Target, a cytochrome c domain-containing protein from Alphaproteobacteria: MTRSIIAALLFAHAAPACDARAESADASKGSYAPGLADIMIMTQVRHAKLWLAGDVGNWDLADYEIDELKEGLEDVVKYFPKYKDVPVGQMIEGTIMTPIGEVEGAIKARDRARFVAAYNNLTAACNTCHQSANRPFIVIQRPTGSAFPNQSFAPKRP

Starting minibinder: DEDEIIDNPEAFEKFLKRLKNSPNMSDAEKKAALRQIYYFLKKGYDRDFIRSLFRALLKRIKK

Predicted starting complex, target first:
């Protein structure tokens, strides 16, 4: 795996922090790797920032956020094929990847109305997956405001 | 009655009508659920998972 994460930033103390992505535990081990929950926390952040960017037409930032969200979910598909007998990797493939493509298409078209519809479909897909995985208490919704007081979501001026 | 939905085409069609007409799910939620159903039926997943999938969906419809 190619990692160039922060090697330059940790120049003085290059004790290798292992890739934070946990190697997916084989379901036959009977244990949950902590990395799945961490990926989902980051996915929640990216889902929120995706809305905050797309809502105001910051398409460069929206494109960045959907790419990061997609990459994190692809890591779940690759490294966590199962979680306690639930095929979470294939649930993501079957439930989430098409809505992600719809959001990507709306961003490429720079079409806010299409983005809003695609974002709603993505959010519903997140919750459908949680319910099918017996986690109905995890409900994702459109953010009602920014939890990131230190980030501007406004689009760049030409 | 997940086994009935799995084994009986008429029961499956009735289930799909209940899902599509459910007042307890938004149109986006119905779309995601239909996509999920067809994905897993096409893939040919083991019966225990398919049963649990239908059980979860039936709970959402009945709310």

All the structures and binding effects described here were predicted by computation, and none was measured.

The first variant was Phe49Leu, in the binder's fourth helix, where the phenylalanine lay against the target's Pro87 and Met91. Predicted affinity decreased sharply, so the starting design remained the template, meaning the best design so far. No reliable binding arrangement emerged. Leucine may have given up some of the ring's packing without offering a different interaction in exchange.

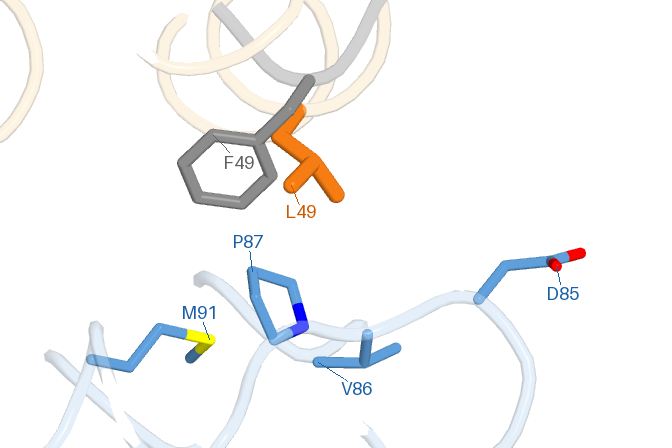
Phe49Leu near Asp85, Val86, Pro87 and Met91, with the old side chain in gray, the new one in orange and target residues in blue. Here and below, any dashes link polar atoms that lie close in one sampled model; some don't hold up in repeat predictions, and the text doesn't count them.

Ala56Asn/Leu57Phe changed neighbors in the same helix. Ala56 only grazed the target's Gln131 and Ser132, and Leu57 had no consistent contact. The pair was predicted to stabilize the complex and became the template. Asn56 hydrogen-bonded to the target's Asn134 and the backbone of Ser132, while Phe57 settled against Thr128. Both appeared to engage underused surface, so either could have contributed.

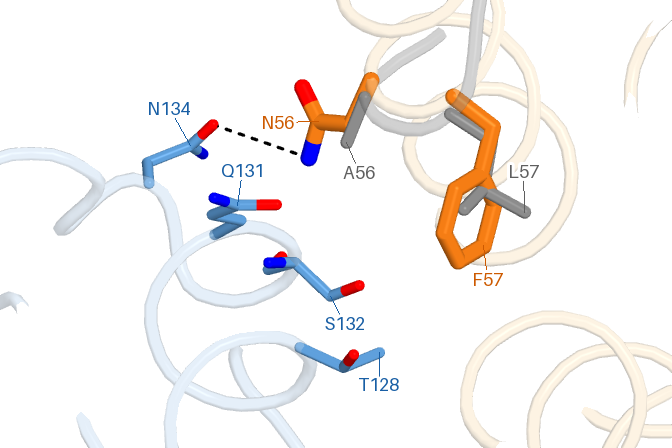
Ala56Asn/Leu57Phe beside the target's Thr128, Gln131, Ser132 and Asn134.

Met25Phe/Ala28Gly combined a loop position that made no lasting contact with a third-helix alanine resting on the target's Asn120 and Asn121. Predicted affinity increased, and both edits were kept. Phe25 still had no regular partner, and Gly28 merely brushed the target's Asn121 and Ala124. Contacts shifted elsewhere, with the binder's Gln36 gaining packing on the target's Thr95 and Leu53 on Met91. Removing a methyl group may have let the helix reseat, but the local contacts did not explain the gain.

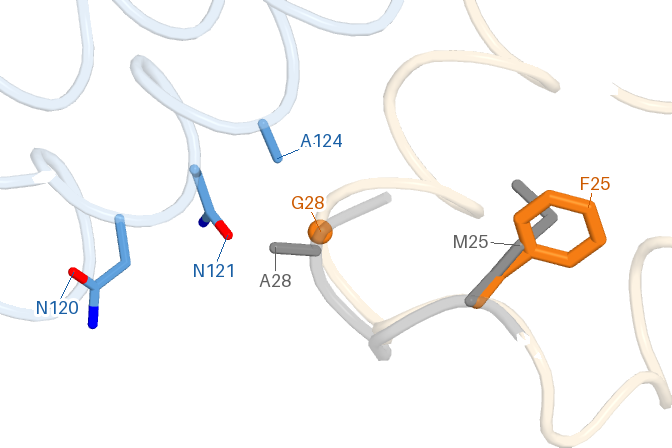
Met25Phe/Ala28Gly with the target's Asn120, Asn121 and Ala124.

Phe40His altered a third-helix ring that covered the target's Pro87, Gln90 and Met91. This was predicted to destabilize the complex severely and was dropped. The variant could not be placed on the target with confidence. Histidine is smaller and much more polar, probably a poor match for the nonpolar proline and methionine side chains.

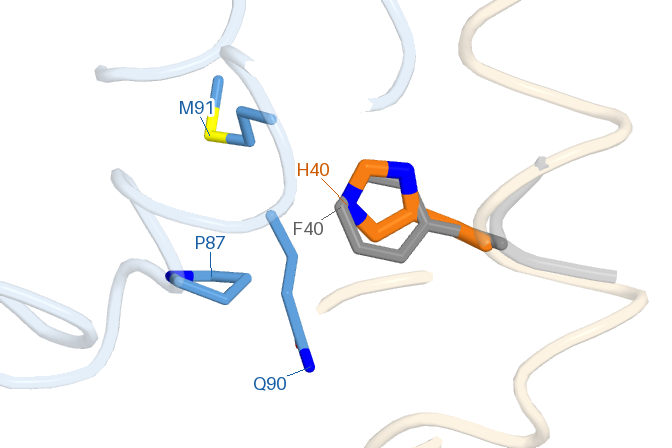
Phe40His facing the target's Pro87, Gln90 and Met91.

Next came Arg60Val, late in the fourth helix, where arginine hydrogen-bonded to the target's Gln131. Predicted affinity increased, making this the template. Valine packed against Gln131 instead, as did the binder's Phe25, and the binder's Glu29 gained packing on Ala124 and a hydrogen bond to Asn127. Some packing around the target's Gly94 and Thr95 was lost. A compact side chain may have let this end of the binder sit more snugly.

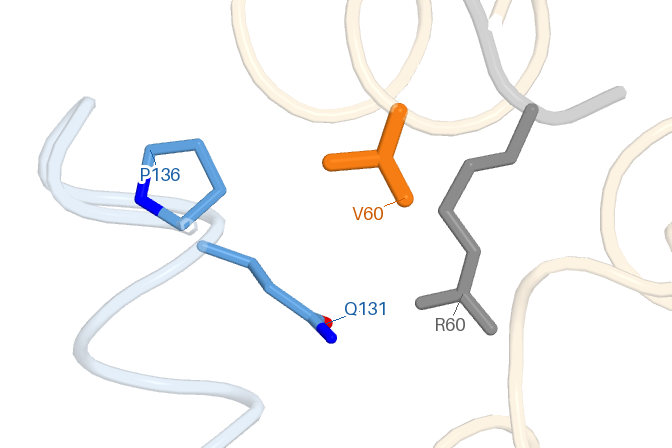
Arg60Val near the target's Gln131 and Pro136.

Ile6Leu involved a first-helix residue with no persistent target contact. Predicted affinity was essentially unchanged, and the template kept isoleucine. Leucine also stayed clear of the target, as expected for a conservative swap away from the interface.

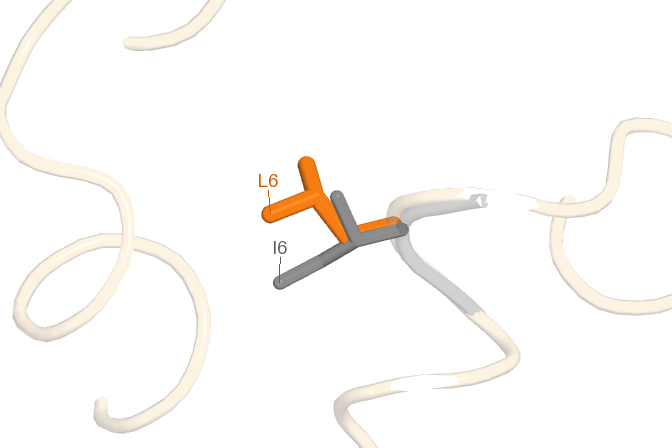
Ile6Leu, with no target residue close enough to draw.

In Asn56Pro/Val60Lys, the outgoing asparagine had bonded to the backbone of the target's Ser132 and packed on Ser132 and Asn134, while the valine touched Gln131. A large decrease in predicted affinity ruled the variant out. Pro56 only skimmed Asn134, Lys60 found no stable partner, and the binder's Glu29 lost its bonds to Asn127 and Gln131. Proline cannot donate a hydrogen bond and tends to distort helices, while lysine restored a long, charged chain at position 60. Either could have hurt.

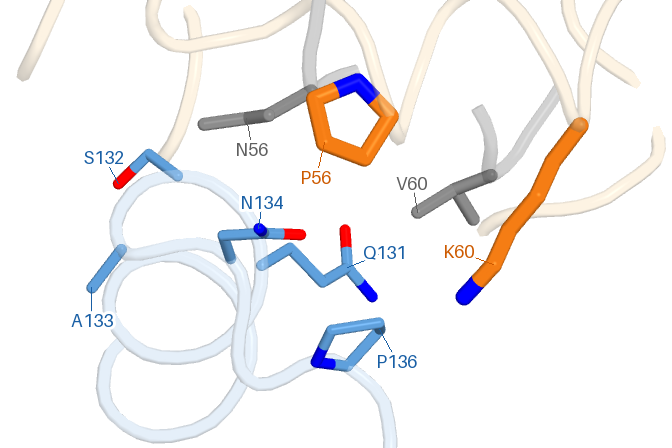
Asn56Pro/Val60Lys alongside target residues Gln131 to Asn134 and Pro136.

Phe25Asp/Tyr39Asn replaced the loop phenylalanine on the target's Gln131 and a third-helix tyrosine that hydrogen-bonded to Gln90 and lay over Gly94. The complex was predicted to be strongly destabilized, and the template stood. No dependable model of the bound state resulted. Short polar groups presumably could not cover the same surface as the rings, though the individual effects were not separated.

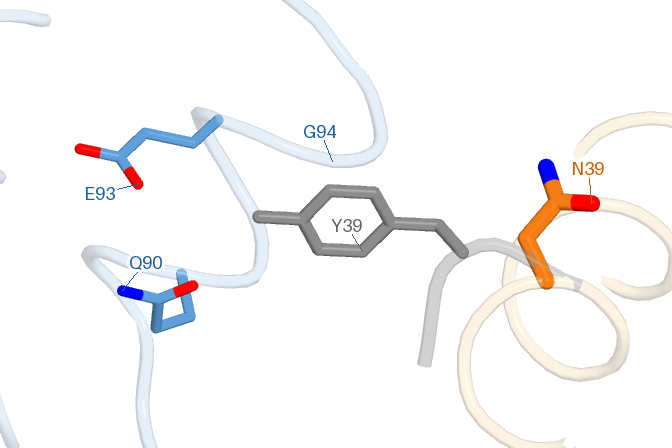
Tyr39Asn, overlaid on the template's pose, with the target's Gln90, Glu93 and Gly94.

Ala32Asp/Gln36Leu/Lys59Leu/Val60Tyr spanned the third and fourth helices. Ala32 nestled against the target's Ala125 and Thr128, Gln36 hydrogen-bonded to Thr95 and Ser132, Lys59 lightly touched Asn134, and Val60 met Gln131. Predicted affinity decreased steeply, and none of the edits was retained. The binding mode became uncertain. Plausible causes included burying a charge at position 32, removing the polar group at 36 and crowding position 60.

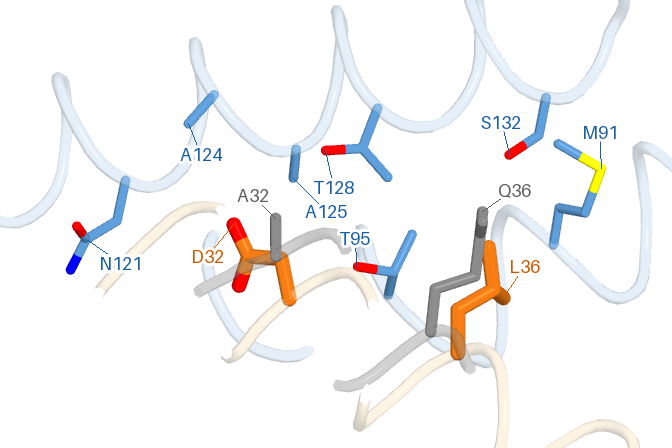
Ala32Asp and Gln36Leu among target residues including Thr95, Ala125, Thr128 and Ser132.

Tyr39Phe/Lys43His removed the hydroxyl from the tyrosine bonded to the target's Gln90 and replaced a nearby lysine that only just reached that residue. These edits were predicted to destabilize the complex greatly and were discarded. Phe39 packed on the target's Gln90, Glu93 and Gly94 but made no hydrogen bond, and His43 remained marginal. The binder's Glu29 also lost its bonds to Asn127 and Gln131. The missing hydroxyl was a reasonable suspect, although histidine could have shared the blame.

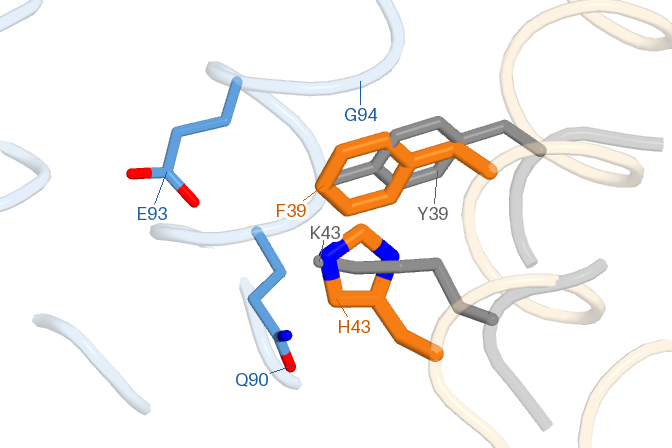
Tyr39Phe/Lys43His next to the target's Gln90, Glu93 and Gly94.

Asn56Tyr changed only the residue that bonded to the target's Ser132 backbone and leaned on Asn134. Predicted affinity decreased greatly, so asparagine stayed. Tyrosine hydrogen-bonded to the target's Gln131 and packed on Gln131 and Ser132, but the backbone bond and the Asn134 contact vanished. The binder's Phe25 also came off Gln131, and Glu29 off Asn127. The bulky ring probably disturbed a site that suited a short amide.

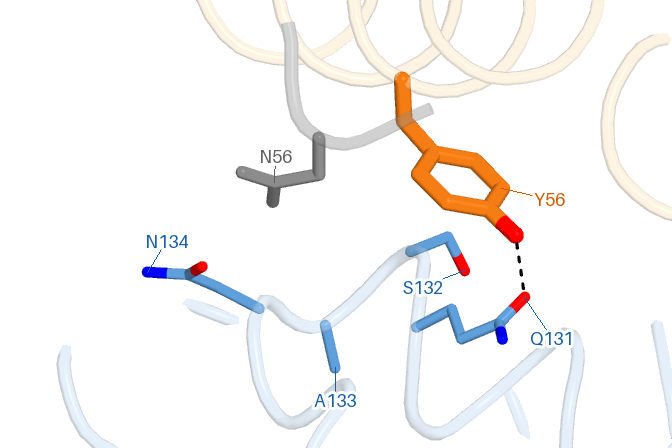
Asn56Tyr by the target's Gln131, Ser132, Ala133 and Asn134.

Arg35Asn/Tyr39Leu edited successive turns of the third helix. Arg35 bonded to the backbone of the target's Thr95 and packed on Pro99, while Tyr39 held Gln90 and Gly94. The prediction was a major destabilization of the complex, leaving the template as it was. No convincing docked structure was obtained. Asparagine likely lacked arginine's reach, and leucine offered neither a flat ring nor a polar group.

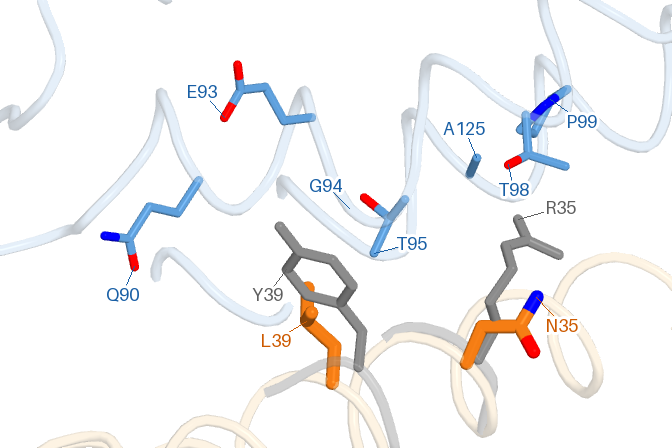
Arg35Asn/Tyr39Leu opposite target residues including Gln90, Gly94, Thr95 and Pro99.

Arg35Leu/Tyr39Gln replaced the same residues, with their contacts to the target's Thr95, Pro99, Gln90 and Gly94. Here too predicted affinity decreased drastically, and the pair was set aside. The binder's placement was again unresolved. Leucine's side chain could not bond to the target backbone, and glutamine, though able to hydrogen-bond, may have been a poor substitute for a ring over Gly94.

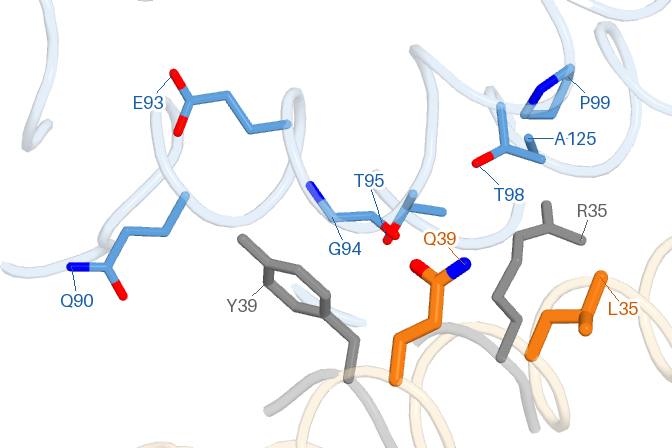
Arg35Leu/Tyr39Gln with target residues including Gln90, Gly94, Thr95 and Pro99.

Gly28Leu/Arg35Ala enlarged the glycine that skirted the target's Ala124 and shortened the arginine on Thr95 and Pro99. The variant was predicted to be far less stable in complex and went no further. Leu28 reached the target's Asn120, but Ala35 only grazed Gly94, and the binder's Asn56 lost its bond to the Ser132 backbone. Losing arginine fitted the pattern of the previous variants, though extra bulk at position 28 might also have displaced the helix.

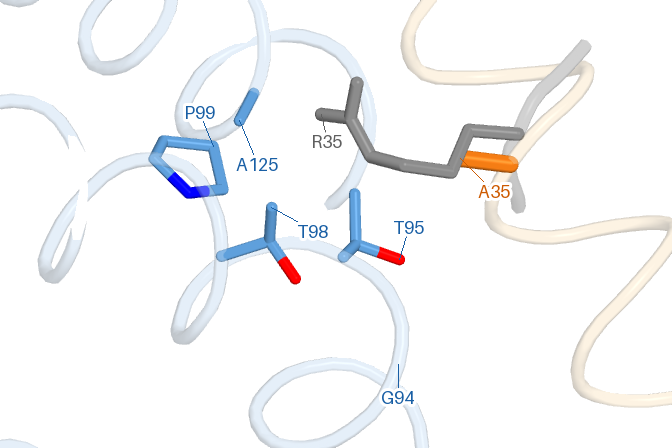
Arg35Ala near the target's Gly94, Thr95, Thr98, Pro99 and Ala125.

Tyr45Leu/Phe49Asp exchanged a loop tyrosine on the target's Pro87 and Gln90, along with the phenylalanine on Pro87 and Met91. Predicted affinity increased, and this became the template. Leu45 kept the Gln90 contact, and Asp49 formed a salt bridge with the target's Lys82 while still touching Pro87. The binder's Phe40 gained packing on Pro87, and Tyr39 on Glu93. An aromatic ring was therefore not essential at position 49. Aspartate offered a charge pairing that leucine could not, although the accompanying edit may have helped too.

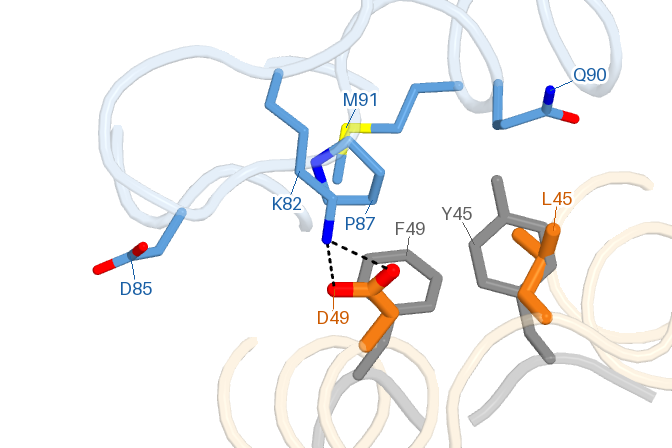
Tyr45Leu/Phe49Asp around the target's Lys82, Asp85, Pro87, Gln90 and Met91.

Tyr39His was tried alone, replacing the ring that bonded to the target's Gln90 and packed on Gln90, Glu93 and Gly94. Predicted affinity held about level, and tyrosine remained in the template. Histidine hydrogen-bonded to Gln90, including its backbone, and still covered Glu93 and Gly94. This suggested that the site favored a flat ring with a polar group, a combination the earlier replacements lacked.

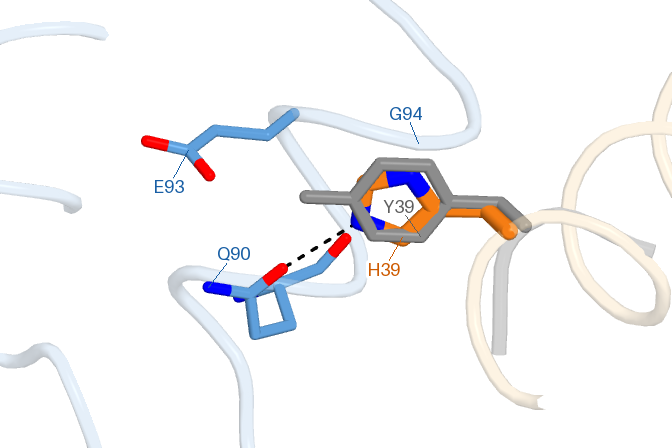
Tyr39His against the target's Gln90, Glu93 and Gly94.

Tyr39Phe/Asn56Asp made subtle changes to the residues bonded to the target's Gln90 and Ser132 backbone. Together they were predicted to destabilize the complex substantially, and neither was adopted. Both new side chains preserved the packing but lost the hydrogen bonds, and the binder's Arg35 lost its bond to the Thr95 backbone. Unlike asparagine, charged aspartate cannot donate to a backbone carbonyl. Matching shape alone was apparently insufficient at one or both sites.

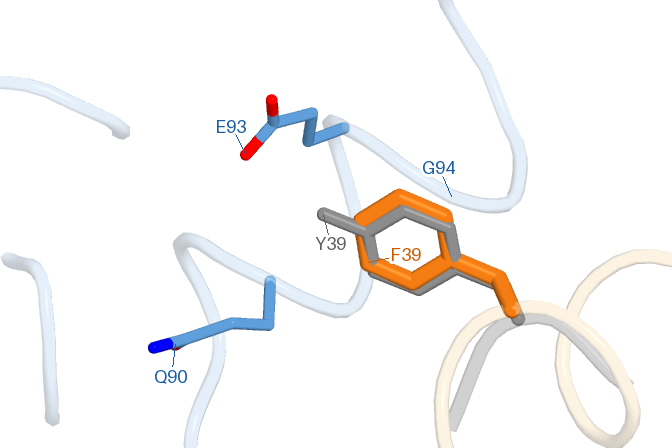
Tyr39Phe beside the target's Gln90, Glu93 and Gly94.

Lys31Ala/Ser52Leu/Leu53Ile/Lys63Ala involved residues with little hold on the target. Lys31 in the third helix grazed the target's Asn121 and Leu53 in the fourth grazed Ser132, while Ser52 and the terminal Lys63 had no regular contact. Predicted affinity increased, and all four edits entered the template. Ile53 packed on the target's Ser132, Leu52 lightly touched Asp85, Val86, Pro87 and Ser132, and neither alanine engaged the target. Better filling between these target regions was a possible reason, but no edit was isolated.

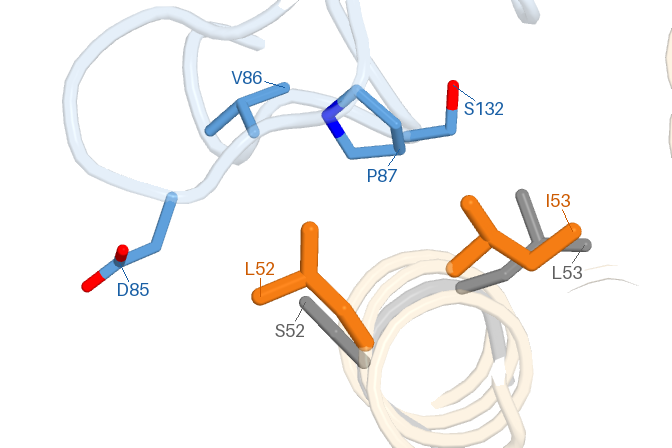
Ser52Leu and Leu53Ile with the target's Asp85, Val86, Pro87 and Ser132.

Gln36Glu/Phe57Tyr changed the glutamine bonded to the target's Thr95 and Ser132 and the phenylalanine resting on Thr128 and Ser132. Predicted affinity decreased, so the template was retained. Glu36 still packed on Thr95 and bonded to Ser132 but lost the Thr95 hydrogen bond, while Tyr57 simply reproduced the old packing. Burying a charge or an unpaired hydroxyl could have accounted for the cost.

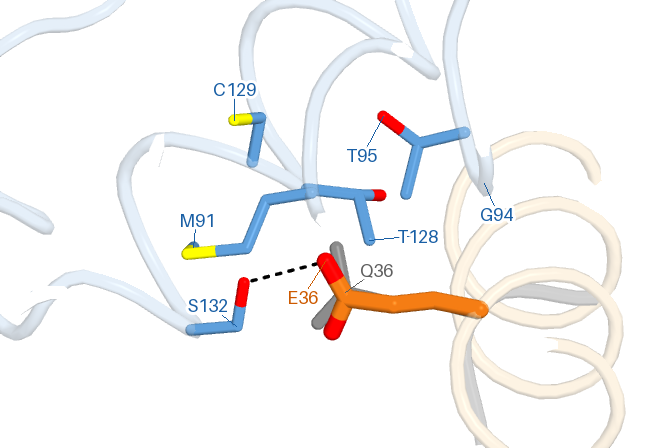
Gln36Glu among target residues including Met91, Thr95, Thr128 and Ser132.

The best design overall was the template established by Lys31Ala/Ser52Leu/Leu53Ile/Lys63Ala, which also carried Ala56Asn/Leu57Phe, Met25Phe/Ala28Gly, Arg60Val and Tyr45Leu/Phe49Asp. Its interface was confidently modelled, and its predicted affinity was far above that of the start.

Final sequence: DEDEIIDNPEAFEKFLKRLKNSPNFSDGEKAAALRQIYYFLKKGLDRDDIRLIFRNFLKVIKA

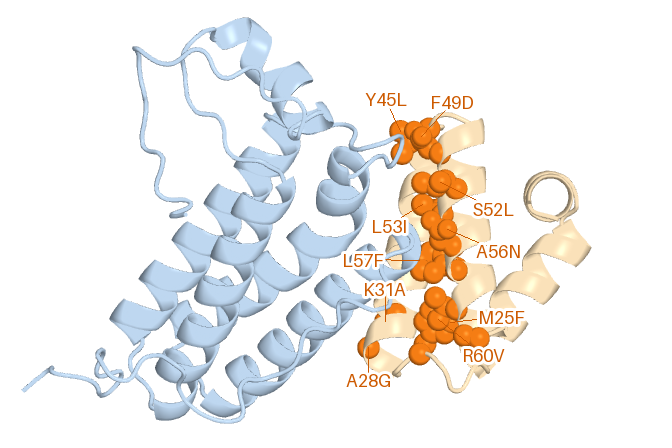
The final complex, with the target in pale blue, the binder in pale orange and side chains that differ from the start as orange spheres.

For this target, the predictions favored a binder whose third helix presented nonpolar Phe40 to the target's Pro87 and Met91, and a hydrogen-bonding ring, tyrosine or histidine, at position 39 to Gln90 and Gly94. Along that helix, the best design kept neutral Gln36 between the target's Thr95 and Ser132, long Arg35 reaching Thr95 and Pro99, small residues at 28 and 32, and Glu29 against Asn127, Thr128 and Gln131.

On the fourth helix, the predictions favored the short amide of Asn56 at the target's Ser132 backbone and compact Val60 on Gln131. Asp49 paired with the target's Lys82, supported by nonpolar packing from the binder's Ile53 and Phe57 and from Phe25 and Leu45 in the loops. The clearest things to avoid, each tested alone, were histidine at 40, tyrosine at 56 and leucine at 49. Combined edits also argued, less directly, against shortening Arg35, removing the ring or its polar group at 39, placing acids at 32, 36 or 56, and putting proline at 56 or large side chains at 60.